# A nanobody on a helix-turn-helix surface

The nanobody covered a polar, highly charged surface of a helix-turn-helix domain-containing protein from the Terrabacteria group, spanning several helices and the loops beside them.

Target sequence: MKNLNERLREVRKKLHLSQENVSKAIGINRTAIVEIENGRRKVSVDELAKFSELFRIPVDELMNGRANELPAQMFARSFGELDEADQREILNLIEFKKRMKEHTV

Starting nanobody: EVQLQESGGGLVQAGGSLRLSCAASGRTSSLAAYGWFRQAPGKEREFVAEIFWSSGTTYYADSVKGRFTISRDNAKNTVYLQMNSLKPEDTAVYYCAAAEEDADDWDYWGQGTQVTVSS

Computed backbone of the complex, before any changes:
Amino acid sequence: MKNLNERLREVRKKLHLSQENVSKAIGINRTAIVEIENGRRKVSVDELAKFSELFRIPVDELMNGRANELPAQMFARSFGELDEADQREILNLIEFKKRMKEHTV
Amino acid sequence: EVQLQESGGGLVQAGGSLRLSCAASGRTSSLAAYGWFRQAPGKEREFVAEIFWSSGTTYYADSVKGRFTISRDNAKNTVYLQMNSLKPEDTAVYYCAAAEEDADDWDYWGQGTQVTVSS
Repeated sequence: MKNLNERLREVRKKLHLSQENVSKAIGINRTAIVEIENGRRKVSVDELAKFSELFRIPVDELMNGRANELPAQMFARSFGELDEADQREILNLIEFKKRMKEHTV
Repeated sequence: EVQLQESGGGLVQAGGSLRLSCAASGRTSSLAAYGWFRQAPGKEREFVAEIFWSSGTTYYADSVKGRFTISRDNAKNTVYLQMNSLKPEDTAVYYCAAAEEDADDWDYWGQGTQVTVSS
């Protein structure tokens, strides 16, 4: 079972987010992100909530690890393995289905 | 292959100012972030300030916010730390650090420059 710090790094990389991207989105410096991901600094509750929002992964899934992996995490990993043309087509389908489905969460 | 050289340290009276420089040489084109850290005797090294090279976005430790300013000179591959309103608590060896894009930690460190603030 991976630790929270390892999961945060893994998810960030799978989503193709740089440490600068996370820094700007969450409002903490790169040094803090590095320390968090390396397990040298604890993640506050407020920070974890911001990671959850950015990654679109519930806090309990981030805390509990792989056994509670959401379809979004699985999608991110599989999507990254596709070539650029297929990625574009999937993004277009996502937009189409979002507009057609009012009650999907 | 990347080397960082700090300069500008010295002895200064409380309330005074110093400007530190960190010159980067070698394979610097991949460097994405620079930071300043400091270490007082018997303490762990602590974060002071950082700058993202491309965007120029900066962050500061709470203890120096409003007094210290990190800046860059892209043409010289040099990062500066302007230290104003210095306090004896700022006495430390100051280290420059740099990281490549997507580095998991800080990749390169300078040897440090001593800053001593007397009352």

All structures and binding outcomes here were computed, with no affinity measurements behind them. Numbering runs sequentially along each chain and follows no antibody scheme. Mutated residues belong to the nanobody, and their contact partners to the target. Each variant was built on the running best, initially the starting design, and compared with it.

## CDR2 and CDR3 around the target's Arg30

The first variant put serine in place of Phe52, which lay against the target's Glu20, Ser23 and Arg30, and aspartate in place of Ala103, whose backbone hydrogen-bonded to Gln19 and Arg30. Predicted binding was far weaker. The complex could not be modelled reliably, though lost packing or a new charge near Glu20 may have contributed.

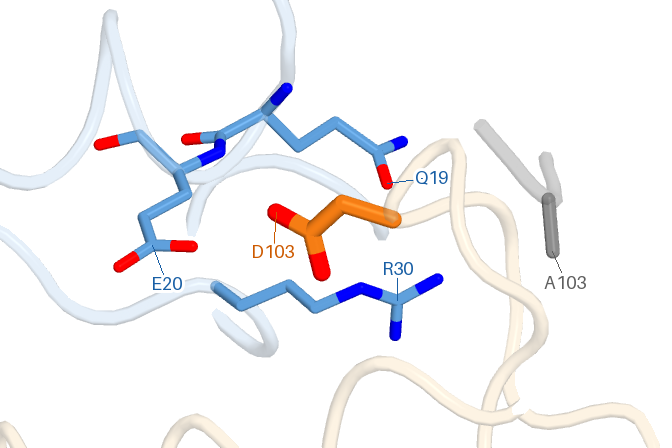
Aspartate in place of Ala103 near Gln19, Glu20 and Arg30, overlaid on the earlier pose, with the old side chain gray, the new one orange and target residues blue. Only one of the repeated predictions is pictured each time, with dashes for its possible hydrogen bonds; the text counts only contacts that most of the models share.

Next came glycine in place of Glu50 and arginine in place of Tyr59. Glu50 had hydrogen-bonded to the target's Thr31 side chain and the backbone of Arg30 and Thr31, while Tyr59 bonded to Ser23 and touched Ile28 and Asn29. The pair was predicted to be very harmful. No dependable pose emerged, perhaps because glycine cannot supply the glutamate's hydrogen bonds.

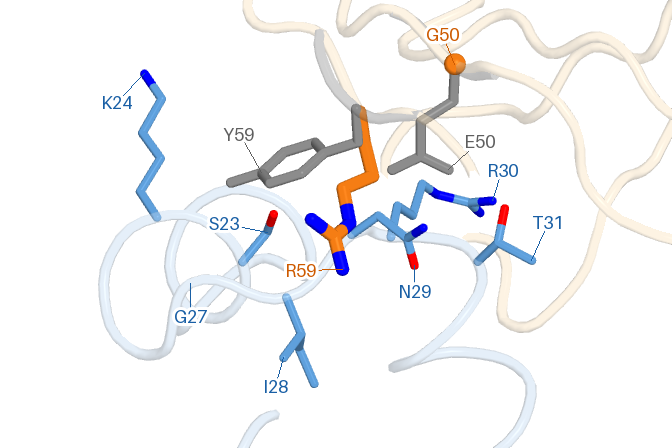
Arginine at 59 and glycine at 50, overlaid on the earlier pose near the target's Ser23 and Asn29 to Thr31.

Another variant placed glutamine at both Ala103 and Asp105. Beside the alanine's backbone bonds, Asp105 had made a salt bridge to the target's Arg40 and hydrogen bonds to Asn38 and Arg30. It scored far below the running best, with an uncertain placement. Losing the charge that paired with Arg40 was one plausible cause.

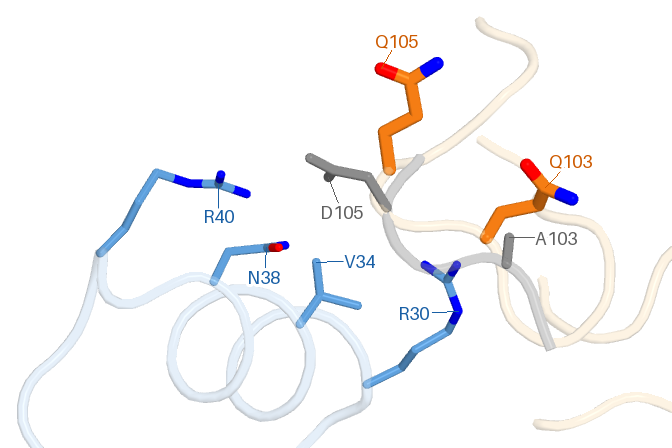
Glutamines at 103 and 105 with the target's Arg30, Val34, Asn38 and Arg40.

Tryptophan in place of Phe52, over the target's Glu20, Ser23 and Arg30, was combined with aspartate in place of Ala103, beside Gln19. Predicted binding was weaker, and the pose was again unreliable. The drop was smaller than with serine at 52 and the same aspartate, suggesting that this position preferred a hydrophobic side chain.

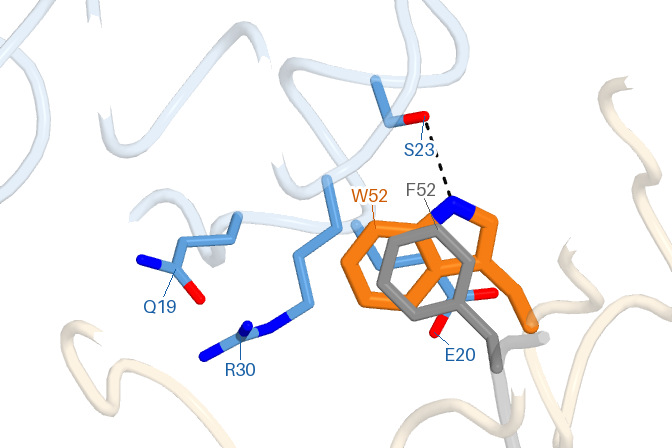
Tryptophan in place of Phe52 near the target's Gln19, Glu20, Ser23 and Arg30.

## Side chains facing Arg30, Thr31 and Val34

Leucine went in place of both Ala33, a CDR1 residue that only grazed the target's Arg30, and Phe52, which rested on Glu20, Ser23 and Arg30. Predicted binding was much stronger, and this became the running best. Leu33 now packed against Arg30, while Leu52 kept Glu20 and Arg30. The nanobody's Glu50 also gained a hydrogen bond to Asn29, and its Glu100 a backbone bond to Arg30. Arginine's long aliphatic stem probably suited the leucines, although neither was tested alone.

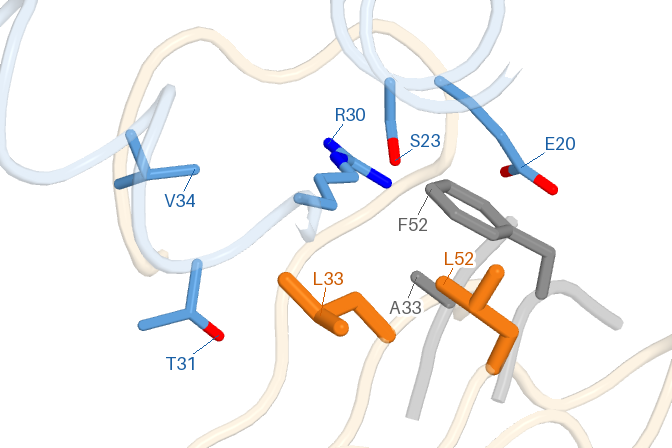
Leucines at 33 and 52 with the target's Glu20, Ser23, Arg30, Thr31 and Val34.

Isoleucine in place of Leu52, which contacted Glu20 and Arg30, came with phenylalanine in place of Trp106, which covered the target's Thr31 and Val34 and hydrogen-bonded to Glu35. The mutations were predicted to strengthen binding, and both were carried forward. Phe106 kept the packing without the hydrogen bond, and Ile52 made only faint contact. The smaller ring may have let framework residue Phe37 regain its earlier contact with Thr31, but the contacts did not clearly explain the gain.

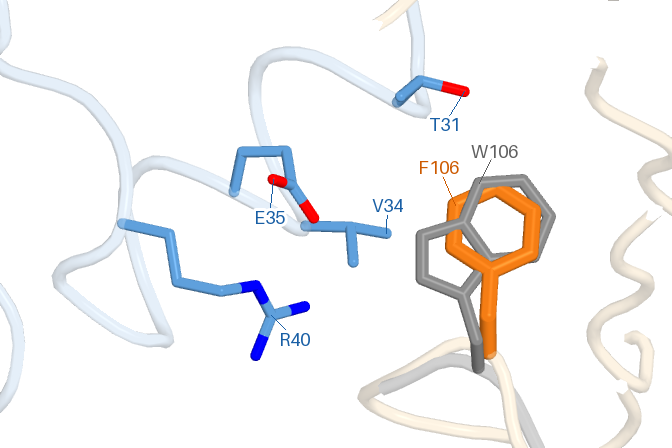
Phenylalanine in place of Trp106 beside the target's Thr31, Val34, Glu35 and Arg40.

The following variant had phenylalanine in place of Tyr59, by then packed against the target's Asn29, and arginine in place of Phe106, on Thr31 and Val34. It scored far below the running best and yielded no trustworthy pose. A charged group seemed a poor match for the methyl groups of threonine and valine, though the missing tyrosine hydroxyl could also have mattered.

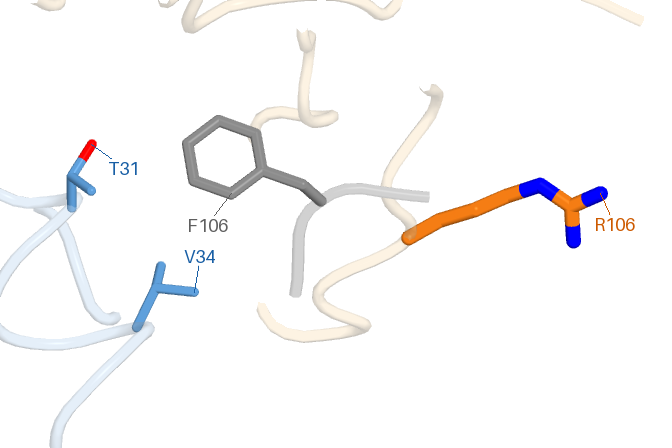
Arginine in place of Phe106, overlaid on the earlier pose by the target's Thr31 and Val34.

## The Asn29 to Thr31 stretch

Glutamine was tried in place of both Leu33, on the target's Arg30, and Glu50, with its hydrogen bonds to Asn29, Arg30 and Thr31. Predicted binding fell sharply, leaving the placement unresolved. Glutamine resembles glutamate in shape but lacks its charge and swaps an acceptor oxygen for a donor, which could have upset those bonds. It also made position 33 polar.

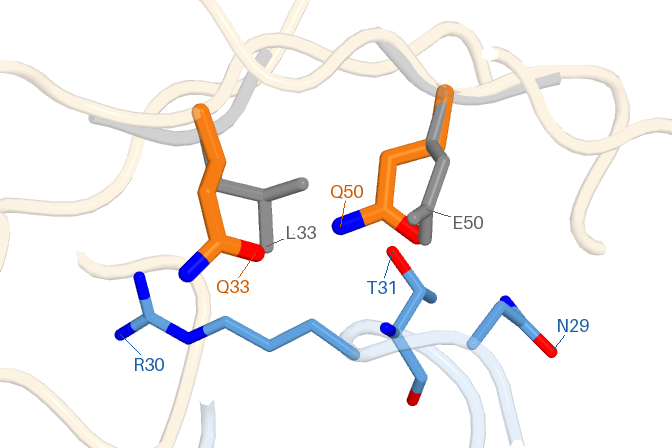
Glutamines at 33 and 50, overlaid on the earlier pose by the target's Asn29, Arg30 and Thr31.

Leucine in place of Glu50, the hydrogen-bonding partner of this stretch, was paired with isoleucine in place of Asp105, the partner of the target's Arg40. This was predicted to weaken binding greatly. There was no reliable complex to inspect, but neither hydrocarbon side chain could have reproduced those polar interactions.

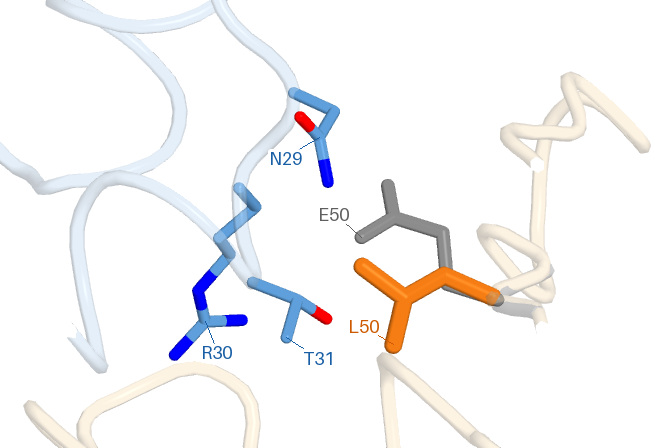
Leucine in place of Glu50, overlaid on the earlier pose near the target's Asn29, Arg30 and Thr31.

Alanine returned in place of Leu33, which lay on the target's Arg30, alongside arginine in place of Trp53, which had no consistent target contact. Predicted binding was far weaker and the pose doubtful. Lost packing may have contributed, but the starting design had docked with Ala33, so the added positive charge was also suspect.

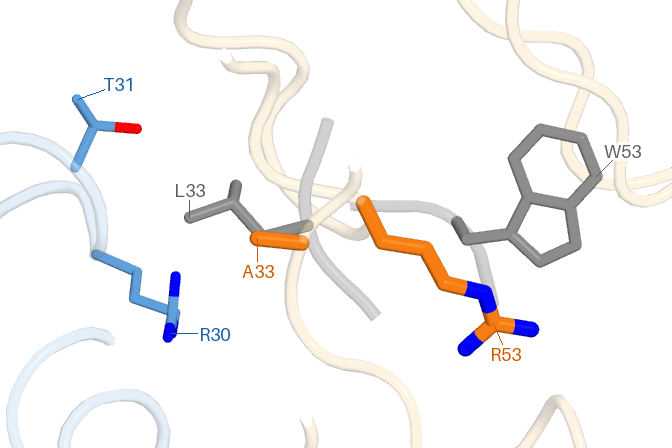
Alanine at 33 and arginine at 53 with the target's Arg30 and Thr31.

## CDR3 and the surrounding charges

One variant carried leucine in place of Asp104 and asparagine in place of Asp105. Asp104 had formed salt bridges with the target's Arg12 and Lys13 and backbone bonds to Arg9, Gln19 and Asn38, while Asp105 paired with Arg40. The result scored far below the running best. Leu104 packed on Arg9, Glu37 and Asn38, and Asn105 hydrogen-bonded to Arg40, but the salt bridges were gone. They apparently outweighed any relief from repulsion by the target's Glu35 and Glu37.

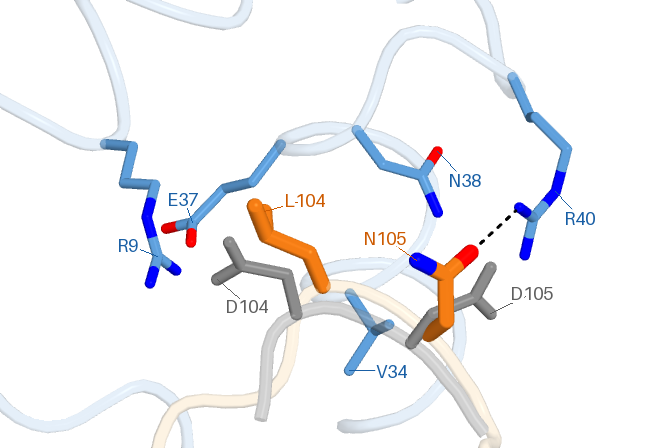
Leucine at 104 and asparagine at 105 near the target's Arg9, Glu37, Asn38 and Arg40, with the old binder overlaid on the new pose.

Glycine in place of Tyr59, which leaned on the target's Asn29, accompanied tryptophan in place of Phe106, over Thr31 and Val34. The combination was predicted to be harmful. Trp106 recovered its bond to Glu35, but Gly59 hardly reached Asn29, and the nanobody lost both Glu50's bond to Asn29 and Phe37's contact with Thr31. Looser support around those two target residues probably cost more than the recovered bond provided.

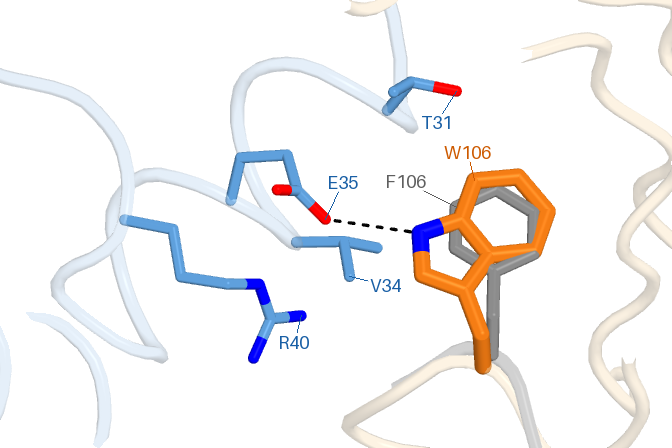
Tryptophan in place of Phe106 with the target's Thr31, Val34, Glu35 and Arg40.

Isoleucine went in place of Ala32, which just brushed the target's Arg30, and arginine in place of Glu100, whose backbone bonded to that same residue. Predicted binding was much weaker. Ile32 found no lasting contact, and Arg100 lost the backbone bond. Reversing a charge so near Arg30 may have pushed the loop away.

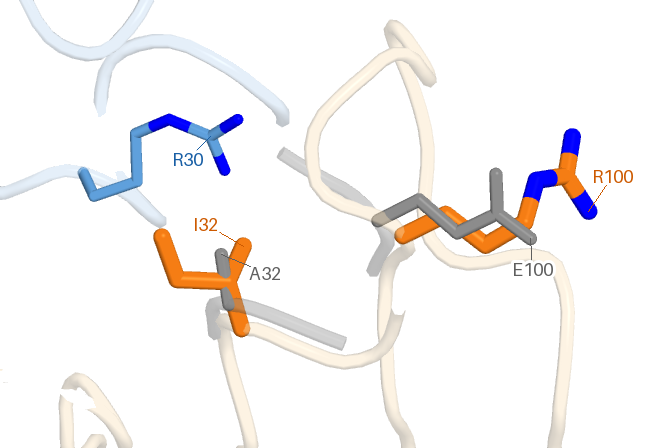
Isoleucine at 32 and arginine at 100 around the target's Arg30.

## Both flanks of Arg30

Histidine in place of Glu50, bonded to the target's Asn29, Arg30 and Thr31, was joined by aspartate in place of Ile52, lightly touching Glu20 and Arg30. The pair was predicted to be severely harmful, and no convincing pose formed. Histidine probably could not mimic the carboxylate, while Asp52 may have been repelled by Glu20.

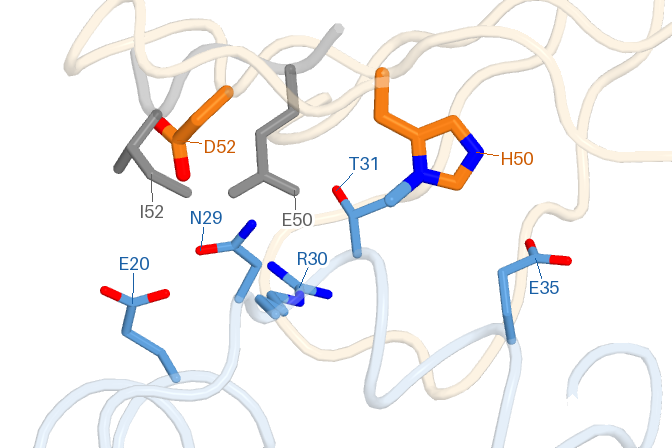
Histidine at 50 and aspartate at 52 near the target's Glu20, Asn29, Arg30 and Thr31.

Tryptophan in place of Glu100, backbone-bonded to the target's Arg30, came with tyrosine in place of Asp104, salt-bridged to Arg12 and Lys13. This variant scored far below the running best and could not be placed with confidence. Trading two acids for bulky rings presumably removed attraction to this arginine-rich surface.

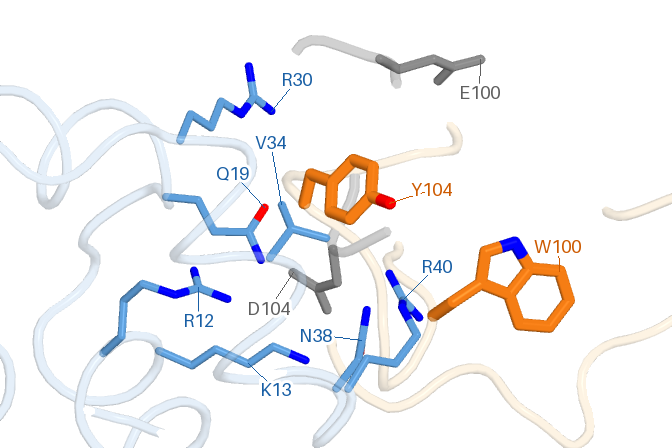
Tryptophan at 100 and tyrosine at 104 with target residues including Arg12, Lys13 and Arg30.

Lysine in place of Ala99, which scarcely contacted the target's Arg30, was tested with aspartate in place of Ala103, whose backbone bonded to it. Predicted binding was weaker. Lys99 bonded to Gln19 and packed on Val34, but brought positive charge close to Arg30, while Asp103 merely skimmed Gln19. Backbone bonds from positions 100 and 103 to Arg30, and from 104 to Arg9, disappeared, suggesting that CDR3 had shifted.

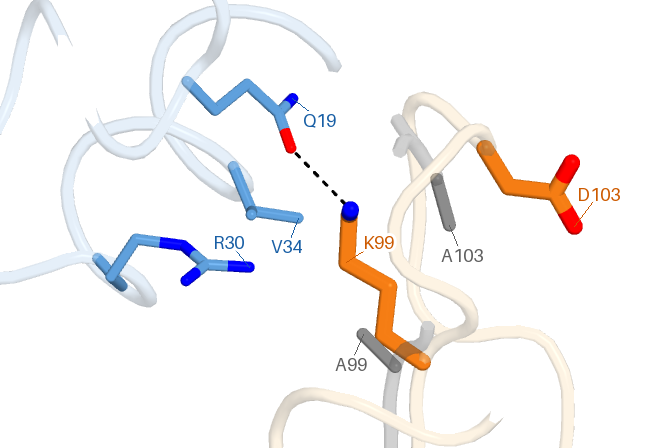
Lysine at 99 and aspartate at 103 with the target's Gln19, Arg30 and Val34.

## What this surface wants

The best design carried leucine in place of Ala33, isoleucine in place of Phe52 and phenylalanine in place of Trp106. Its interface was modelled with confidence, and its predicted binding was far stronger than the starting design's.

Final nanobody: EVQLQESGGGLVQAGGSLRLSCAASGRTSSLALYGWFRQAPGKEREFVAEIIWSSGTTYYADSVKGRFTISRDNAKNTVYLQMNSLKPEDTAVYYCAAAEEDADDFDYWGQGTQVTVSS

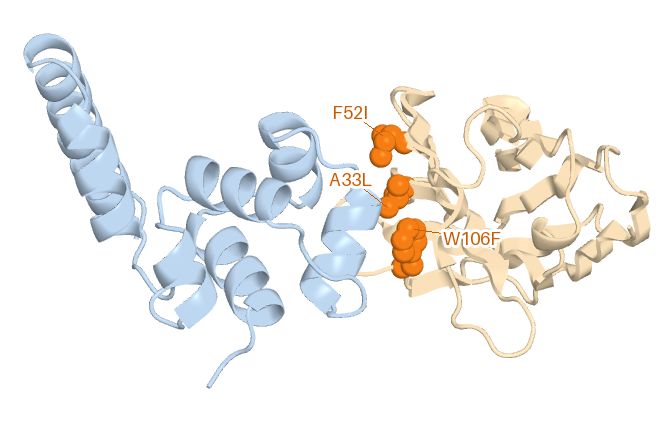
The final complex, with the target pale blue, the nanobody pale orange and side chains that differ from the start as orange spheres.

Mutations always came in pairs, so preferences at single positions remain inferences. The predictions favor glutamate at nanobody position 50 to hydrogen-bond with the target's Asn29 to Thr31, and aspartates at 104 and 105 to pair with Arg12, Lys13 and Arg40. Around the target's Arg30, they favor leucine at 33, a medium-sized hydrophobic residue at 52, and Glu100 and Ala103 with their backbone bonds intact. Phenylalanine at 106 suits Thr31 and Val34, with framework Phe37 and Phe47 also covering Thr31 and Tyr59 resting on Asn29.

The predictions argue against replacing those acids, even with similarly shaped amides, adding positive charge near Arg30, enlarging Ala103, or putting polar side chains at 33, 52 and 106.